Our target is the crossover junction endodeoxyribonuclease RusA from Aquificaceae, a member of an enzyme family that resolves Holliday junctions in DNA.

Target sequence: MISEMEEIELYLSKLPVPKSNRYIRPKGGKVFKPPRVTNWEARAIWELREQFKGDAIDYEISVDITLILPNRRKRDIDNMLKSLWDVMEKAGVIKNDNLIFEVHTVKKIEKGKEGVIIKIRPFQSP

The site was mostly helical, and we began with an 89-residue minibinder laid against it.

Starting binder: QREEEERRRERRYRKRRLADRADRAFDYVGDYYESYYAGDEEGARRYLERAIDSLEDTLRVLDKEFPDVNGEAARENIKEQLRRLRARR

Here is the predicted structure of the unmutated complex.
């Protein structure tokens, strides 16, 4: 069990898949997620479950996100955060993303590298 | 002590290799769908078989070397993809 008063640091080795590739819409068929998206989600969930033990966080939190980008290609922060919240919930890190009261996000360009650093702290009302 | 650290290092290495194998398998799945919807029947057929073979190999390693609950999402995702692809043969 991770202490509620300690800073929790988690790492993902891969950035979320871009929004434009989130769904396949076949003619006459059901809409479904592209396999690359489901693979990223499954990998992220596995990585989070290996790093986070215990019950899902059920208190209000402040989250710092560092997005390590391999190049300057356009990437929408909002889309990436949405994907991160989803896998954090599914992996049992947080009970629900409505517990996130404060978010600080930064992009860092590191040529040929990628990843996500997630730091979680209890939310302290100003 | 030393033996335990070596086992952890080897497990991390095997896990990284497995993740890379999964990435390649899912690239084949994506290539199948791209070929299929582009009307490239011969390409779609080739990628379908490669995707199934690669997913089966990945699942085999997952089941044998990483049977724990932490990898369950990956196993279930691979099983679902296999179900869909086999139905397209």
């Amino acid at each position: 069990m991770i202490s509620e008063m300690e800073e929790i640091e988690l790492y993902l080795s891969k950035l979320p898949v871009p929004k434009s590739n989130r769904y396949i819409r076949p003619k006459g068929g059901k809409v479904f997620k592209p396999p690359r998206v489901t693979n990223w989600e499954a990998r992220a969930i596995w990585e989070l479950r290996e790093q986070f033990k215990g019950d899902a966080i059920d208190y209000e939190i402040s989250v710092d996100i560092t997005l390590i980008l391999p190049n300057r290609r356009k990437r929408d922060i909002d889309n990436m955060l949405k994907s991160l919240w989803d896998v954090m919930e599914k992996a049992g890190v947080i009970k629900n993303d409505n517990l996130i009261f404060e978010v600080h996000t930064v992009k860092k360009i590191e040529k040929g590298k990628e990843g996500v650093i997630i730091k979680i702290r209890p939310f302290q009302s100003p | 002590q030393r033996e335990e650290e070596e086992r952890r290092r080897e497990r991390r290495y095997r896990k990284r290799r497995l993740a890379d194998r999964a990435d390649r398998a899912f690239d084949y799945v994506g290539d199948y769908y791209e070929s299929y919807y582009a009307g490239d029947e011969e390409g779609a057929r080739r990628y379908l078989e490669r995707a199934i073979d690669s997913l089966e190999d990945t699942l085999r390693v997952l089941d044998k070397e990483f049977p724990d609950v932490n990898g369950e999402a990956a196993r279930e995702n691979i099983k679902e993809q296999l179900r869909r692809l086999r139905a397209r043969r």

On the target, P35, R36, T38 and N39 lay at one end of the site, A42, R43 and I45 in the middle, and W46, R49 and E50 at the other end, with K14, K27 and F32 on loops. The binder met this surface with its first and third helices and the loop before the third. All the structures and outcomes you will meet here were computed, and none was measured.

Each variant carried one change and was compared with the reference, meaning the best design up to that point. Changes always refer to binder residues.

## F26K

With F26K, the binder was predicted to bind far less readily. Its F26, on the first helix, had rested against the target's P35 and N39, and with lysine the model could not place the binder reliably. A flexible, charged chain was probably a poor substitute for a flat, nonpolar ring.

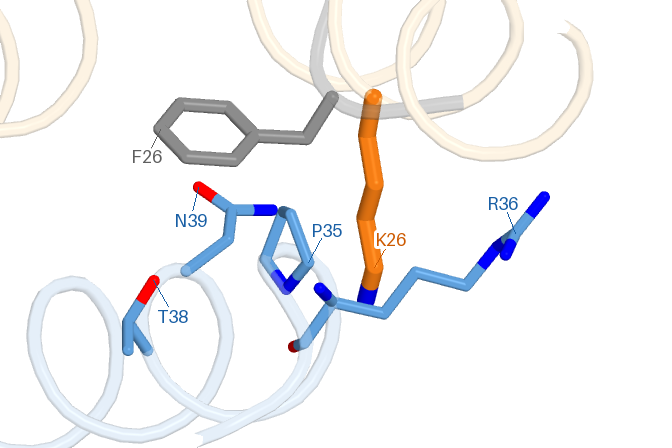
F26K overlaid on the reference pose near target P35, R36, T38 and N39, with the old side chain gray, the new one orange and target residues blue. Each close-up shows one of several predicted models, with close polar atoms joined by dashes; the text goes by what most predictions agree on, which may be fewer bonds.

## A74L

Once A74L was introduced, predicted binding was about the same. Alanine on the third helix had touched the target's W46, and leucine reached A42 as well. Contacts with target R43 and R36 appeared elsewhere, while binder L18 lost W46. The gains and losses may have cancelled, and we kept alanine.

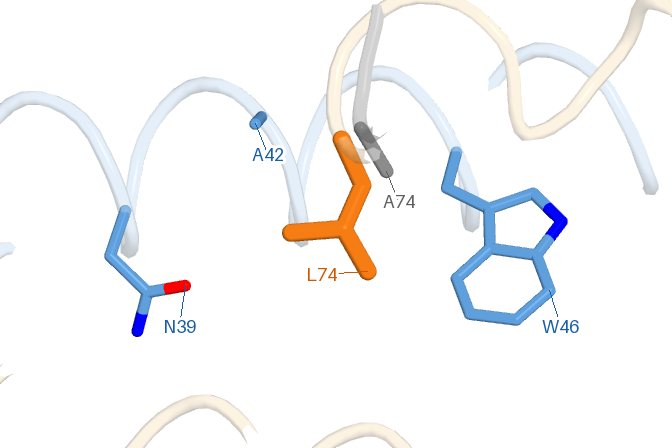
A74L beside target N39, A42 and W46.

## A22S

Consider A22S, which raised the predicted affinity. Alanine on the first helix had only grazed the target's N39, whereas serine hydrogen-bonded to it. A small hydroxyl plausibly suited that amide without crowding it. Hydrogen bonds also appeared from the binder's A19 backbone to target R43 and from binder Q81 to target T38. This variant became the reference.

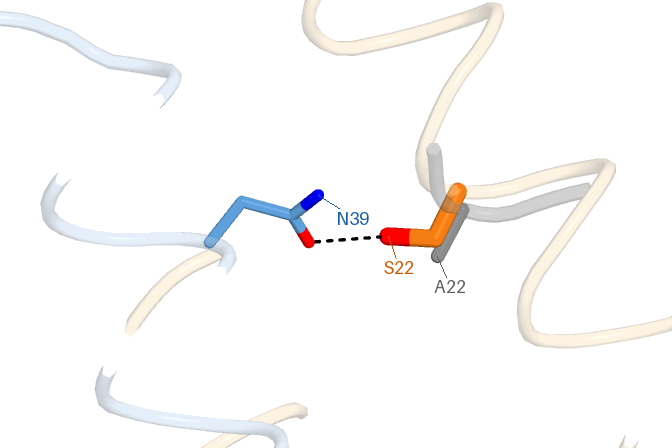
A22S beside target N39.

## F26L

For the F26L variant, modelled binding was far worse. Where phenylalanine had covered the target's P35 and N39, leucine left us without a trustworthy binding arrangement. Leucine is nonpolar too, so greasiness alone was apparently not enough.

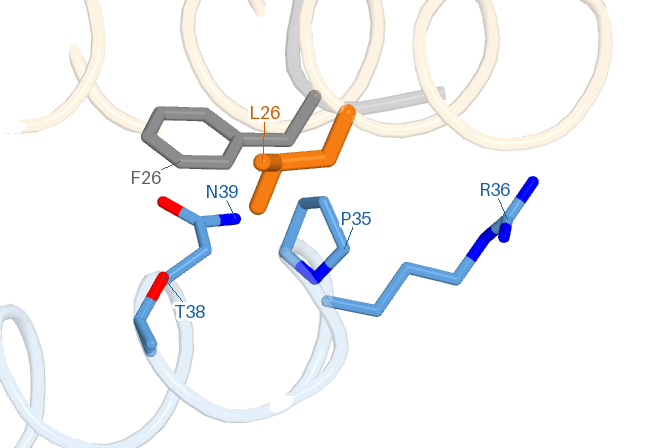
F26L overlaid on the reference pose near target P35, R36, T38 and N39.

## S22Y

Carrying S22Y, the binder was expected to bind much less readily. Serine's hydrogen bond to the target's N39 gave way to an uncertain complex. Tyrosine also has a hydroxyl, but at the end of a large ring, probably too large for a spot that had accepted alanine and serine.

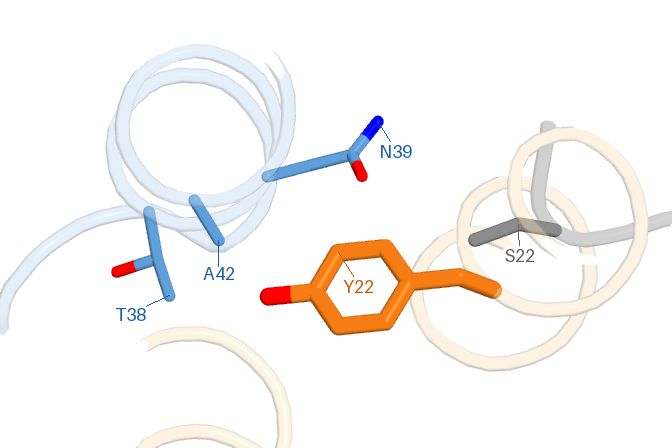
S22Y with target T38, N39 and A42.

## E34Y

Once E34Y went in, predicted binding weakened. In the reference, this first-helix glutamate formed a salt bridge with the target's R36, but tyrosine found no lasting partner. Binder D31 also lost its bridge to R36, and binder Q81 its bond to target T38. I take this to mean that the arginine was better served by negative charge.

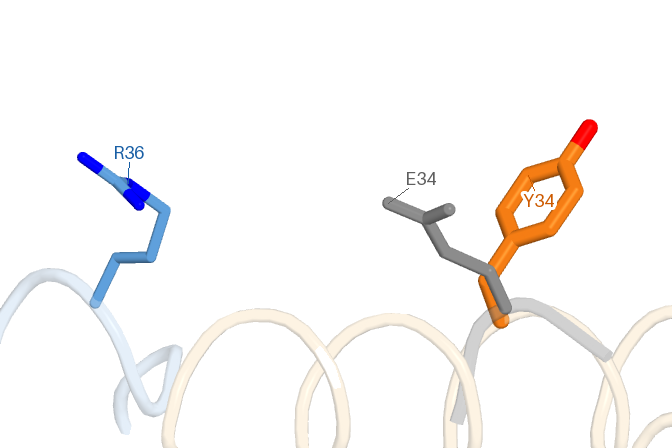
E34Y beside target R36.

## F26Y

Now take F26Y, which sharply lowered the computed affinity. Tyrosine still lay against the target's P35 and N39. However, binder D31 and E34 lost their salt bridges to target R36, and binder Q81 moved from target T38 to P35. The added hydroxyl may have disturbed a close fit, with effects on the surrounding contacts.

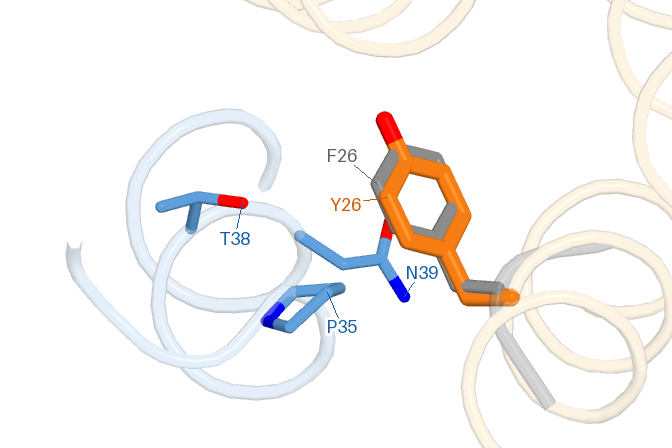
F26Y beside target P35, T38 and N39.

## N77Y

For N77Y, the interface was predicted to bind far worse. This third-helix asparagine had nestled against the target's T38, hydrogen-bonding to both its backbone and its side chain. With tyrosine, no dependable placement emerged. A bulky ring presumably could not reproduce what the compact amide did at close range.

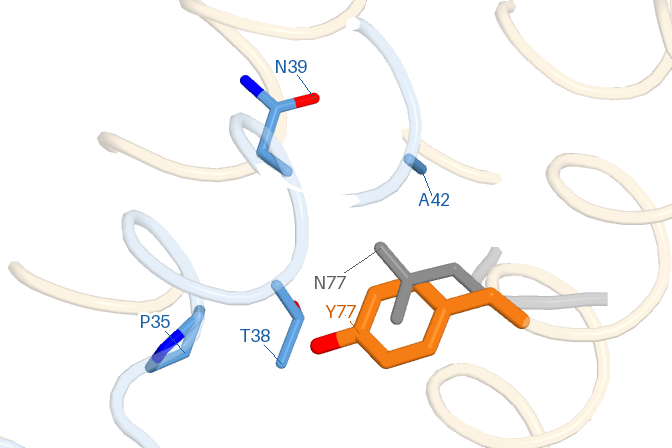
N77Y overlaid on the reference pose near target P35, T38, N39 and A42.

## A73V

With A73V, the binder was predicted to bind much as before. Valine on the third helix kept alanine's contact with the target's I45 and added A42. Binder D23 gained a salt bridge to target K14, while binder Q81 lost its bond to target T38. There seemed to be room for valine but no net benefit, so alanine stayed.

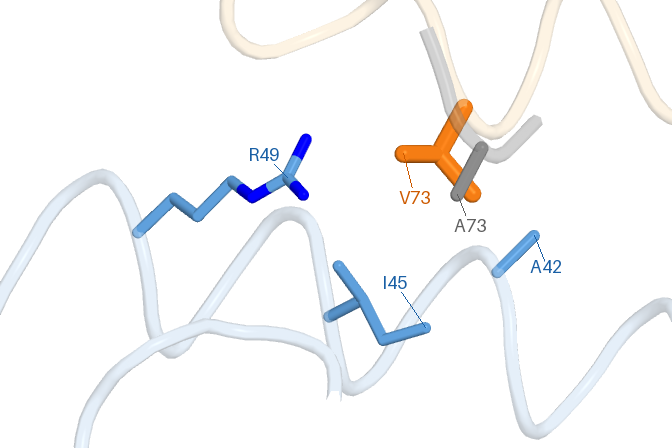
A73V beside target A42, I45 and R49.

## V29W

Introducing V29W made a far weaker binder in the model. Valine on the first helix had sat against the target's P35, and with tryptophan the binding position became unclear. The large indole probably overfilled that space.

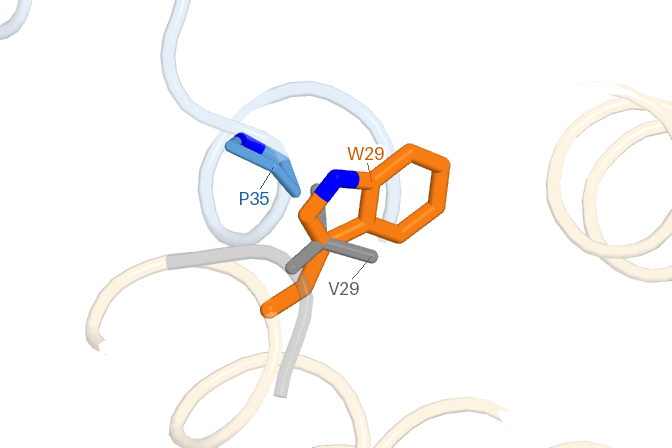
V29W with target P35.

## V29P

Next, consider V29P, where the predicted affinity again fell steeply. Valine's contact with the target's P35 was replaced by no convincing complex. Size was an unlikely culprit this time. Proline lacks the backbone hydrogen a helix needs, and may have distorted the helix that also carried binder F26.

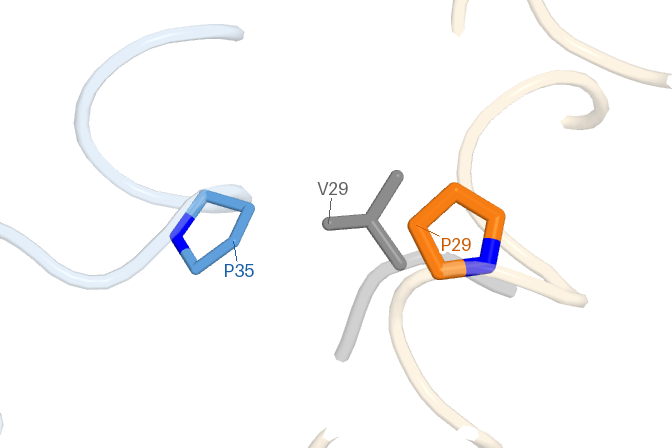
V29P overlaid on the reference pose near target P35.

## F66A

For the F66A variant, computed binding was worse. This position, in the binder's loop, touched the target's W46 both before and after, although alanine offers much less surface than phenylalanine. Thinner cover over the tryptophan was a plausible cause. Binder Q81 also lost its bond to target T38.

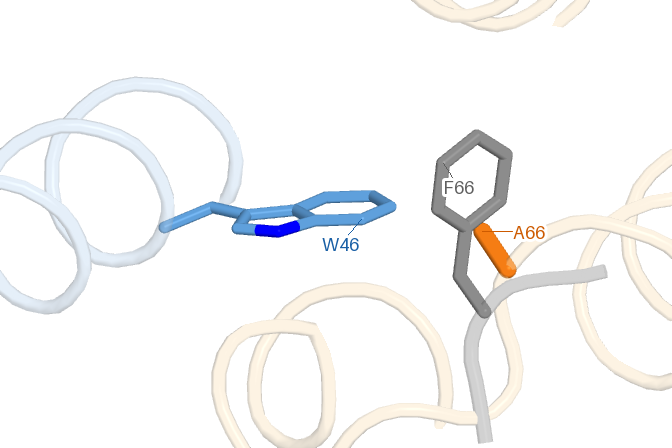
F66A beside target W46.

## G71F

With G71F, the binder was predicted to bind more readily. Glycine in the same loop had hardly reached the target's W46, but phenylalanine lay against both W46 and E50. Binder F66 no longer touched W46, and binder Q81 lost target T38. The new ring seemed to take over the job of covering the tryptophan, more than repaying those losses. The reference now carried A22S and G71F.

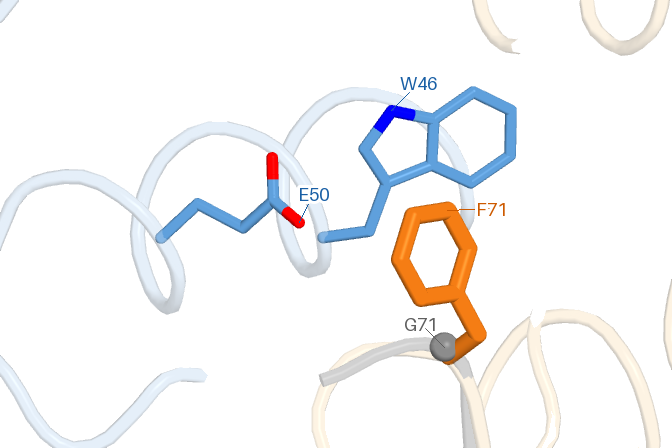
G71F beside target W46 and E50.

## A74V

Once A74V was introduced, the modelled binder became far weaker. Like leucine earlier, valine added the target's A42 to alanine's contact with W46. Binder A73 also reached A42 and binder D23 paired with target K14, but binder F71 lost target E50. Why had leucine been tolerated? Valine branches next to the backbone and suits helices less well, which may have mattered. But leucine was tried before F71 was present, so the comparison was imperfect.

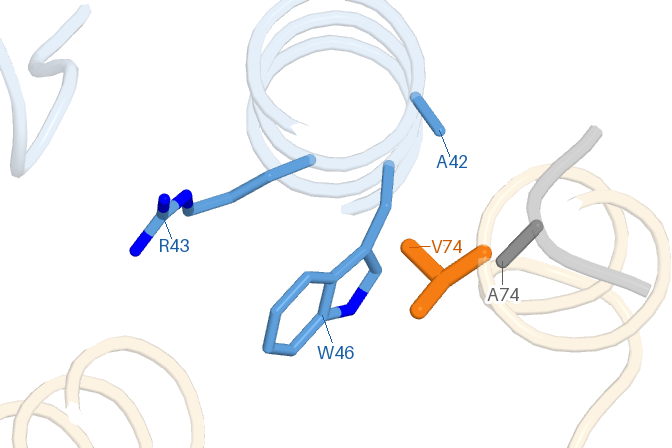
A74V beside target A42, R43 and W46.

## A19M

Consider A19M, which greatly lowered the predicted affinity. Alanine on the first helix had just brushed the target's R43 and W46. Methionine pressed against both, reached E47 and made a backbone hydrogen bond to R43, while binder D23 gained a bridge to target K14. These added contacts did not explain the decline, so notice that touching more of the target was no guarantee of a better prediction.

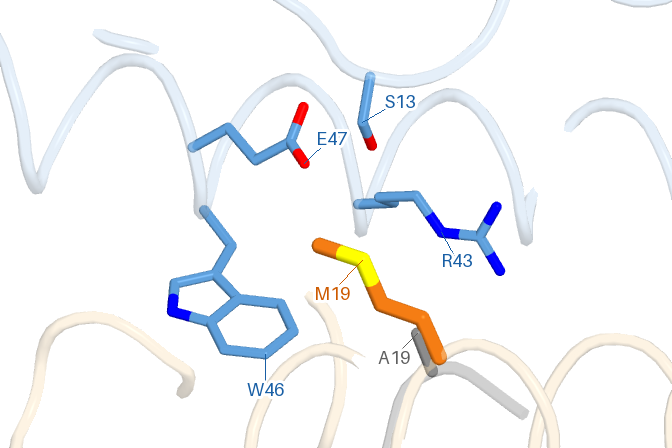
A19M beside target S13, R43, W46 and E47.

## F26W

For F26W, the interface was expected to bind far worse. Phenylalanine's seat on the target's P35 and N39 gave way to a complex the model could not settle. Tryptophan is aromatic but larger, which again suggested that this spot demanded a particular shape.

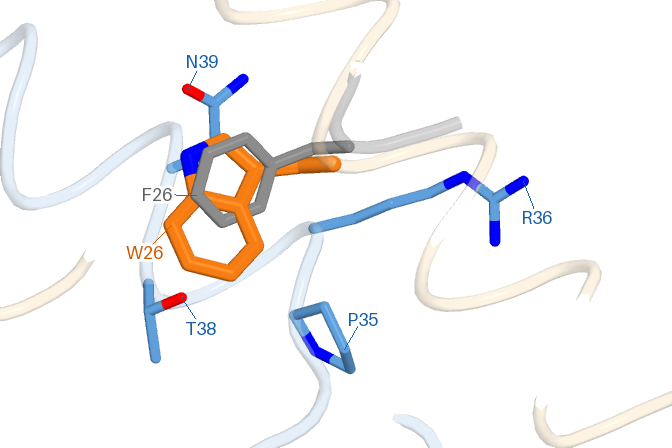
F26W overlaid on the reference pose near target P35, R36, T38 and N39.

## N70F

Bearing N70F, the binder was predicted to bind far less readily. Both residues at this loop position lay against the target's R49 and E50, but with phenylalanine there, binder F71 lost E50. The adjacent rings may have competed for space, or polar asparagine may simply have suited these charged neighbours better.

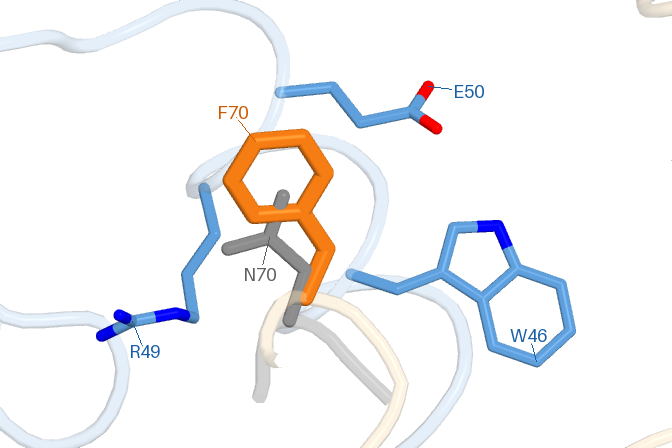
N70F beside target W46, R49 and E50.

## F26H

Once F26H was introduced, predicted binding became much weaker. Phenylalanine had fitted against the target's P35 and N39, and with histidine the binder had no reliable placement. Its smaller, more polar ring evidently could not supply the same nonpolar face.

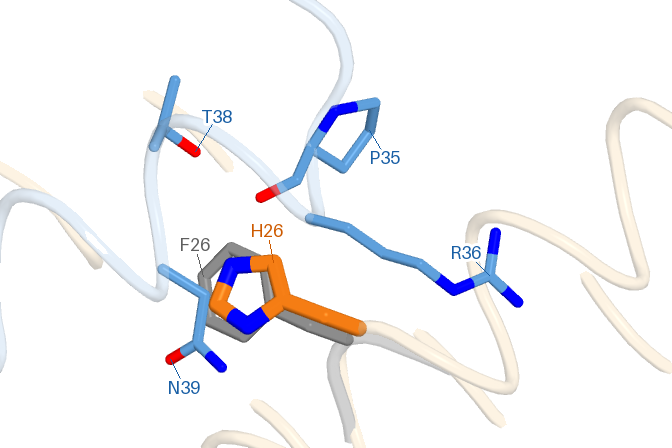
F26H overlaid on the reference pose near target P35, R36, T38 and N39.

## What the target asks of a binder

The best design combined A22S and G71F. It was predicted to bind far better than the starting binder, and its interface was modelled with confidence.

Final binder: QREEEERRRERRYRKRRLADRSDRAFDYVGDYYESYYAGDEEGARRYLERAIDSLEDTLRVLDKEFPDVNFEAARENIKEQLRRLRARR

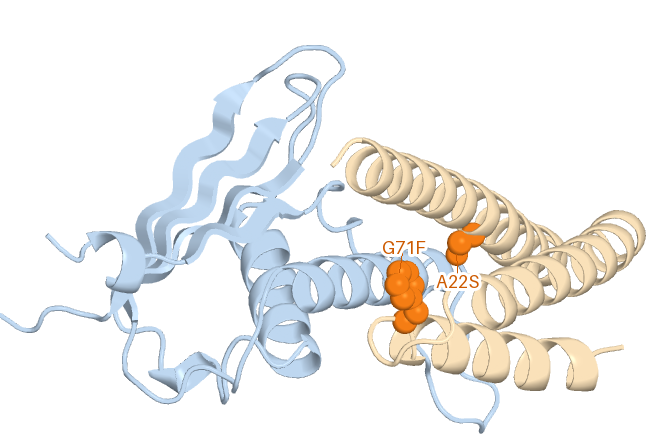
The whole final complex, with the target pale blue, the binder pale orange and side chains that differ from the start as orange spheres.

So what did the predictions favor? Around the target's P35, they favored phenylalanine at binder position 26, where every substitute fared far worse, and valine at 29. Around target T38 and N39, they favored compact hydrogen-bonding side chains, namely serine at binder position 22 and asparagine at 77. Over target W46, they favored aromatic cover from the binder's loop, best supplied by phenylalanine at 71, with asparagine kept at 70.

Complementary charges completed the modelled interface. Binder D27, D31 and E34 paired with target R36, binder D23 with target R43, and binder R11 and K15 with target E50, although only E34 was tested by a change.

The predictions argued against large rings at binder positions 22, 29, 34, 70 and 77, proline at 29, methionine at 19, valine at 74, and trimming F66 while it covered the tryptophan. Valine at 73 and leucine at 74 were tolerated without gain, so alanine sufficed at both. Overall, the predictions favored keeping the close fits intact and giving underused positions a side chain matched to its partner: a small hydroxyl for the target's N39, and a ring for its W46.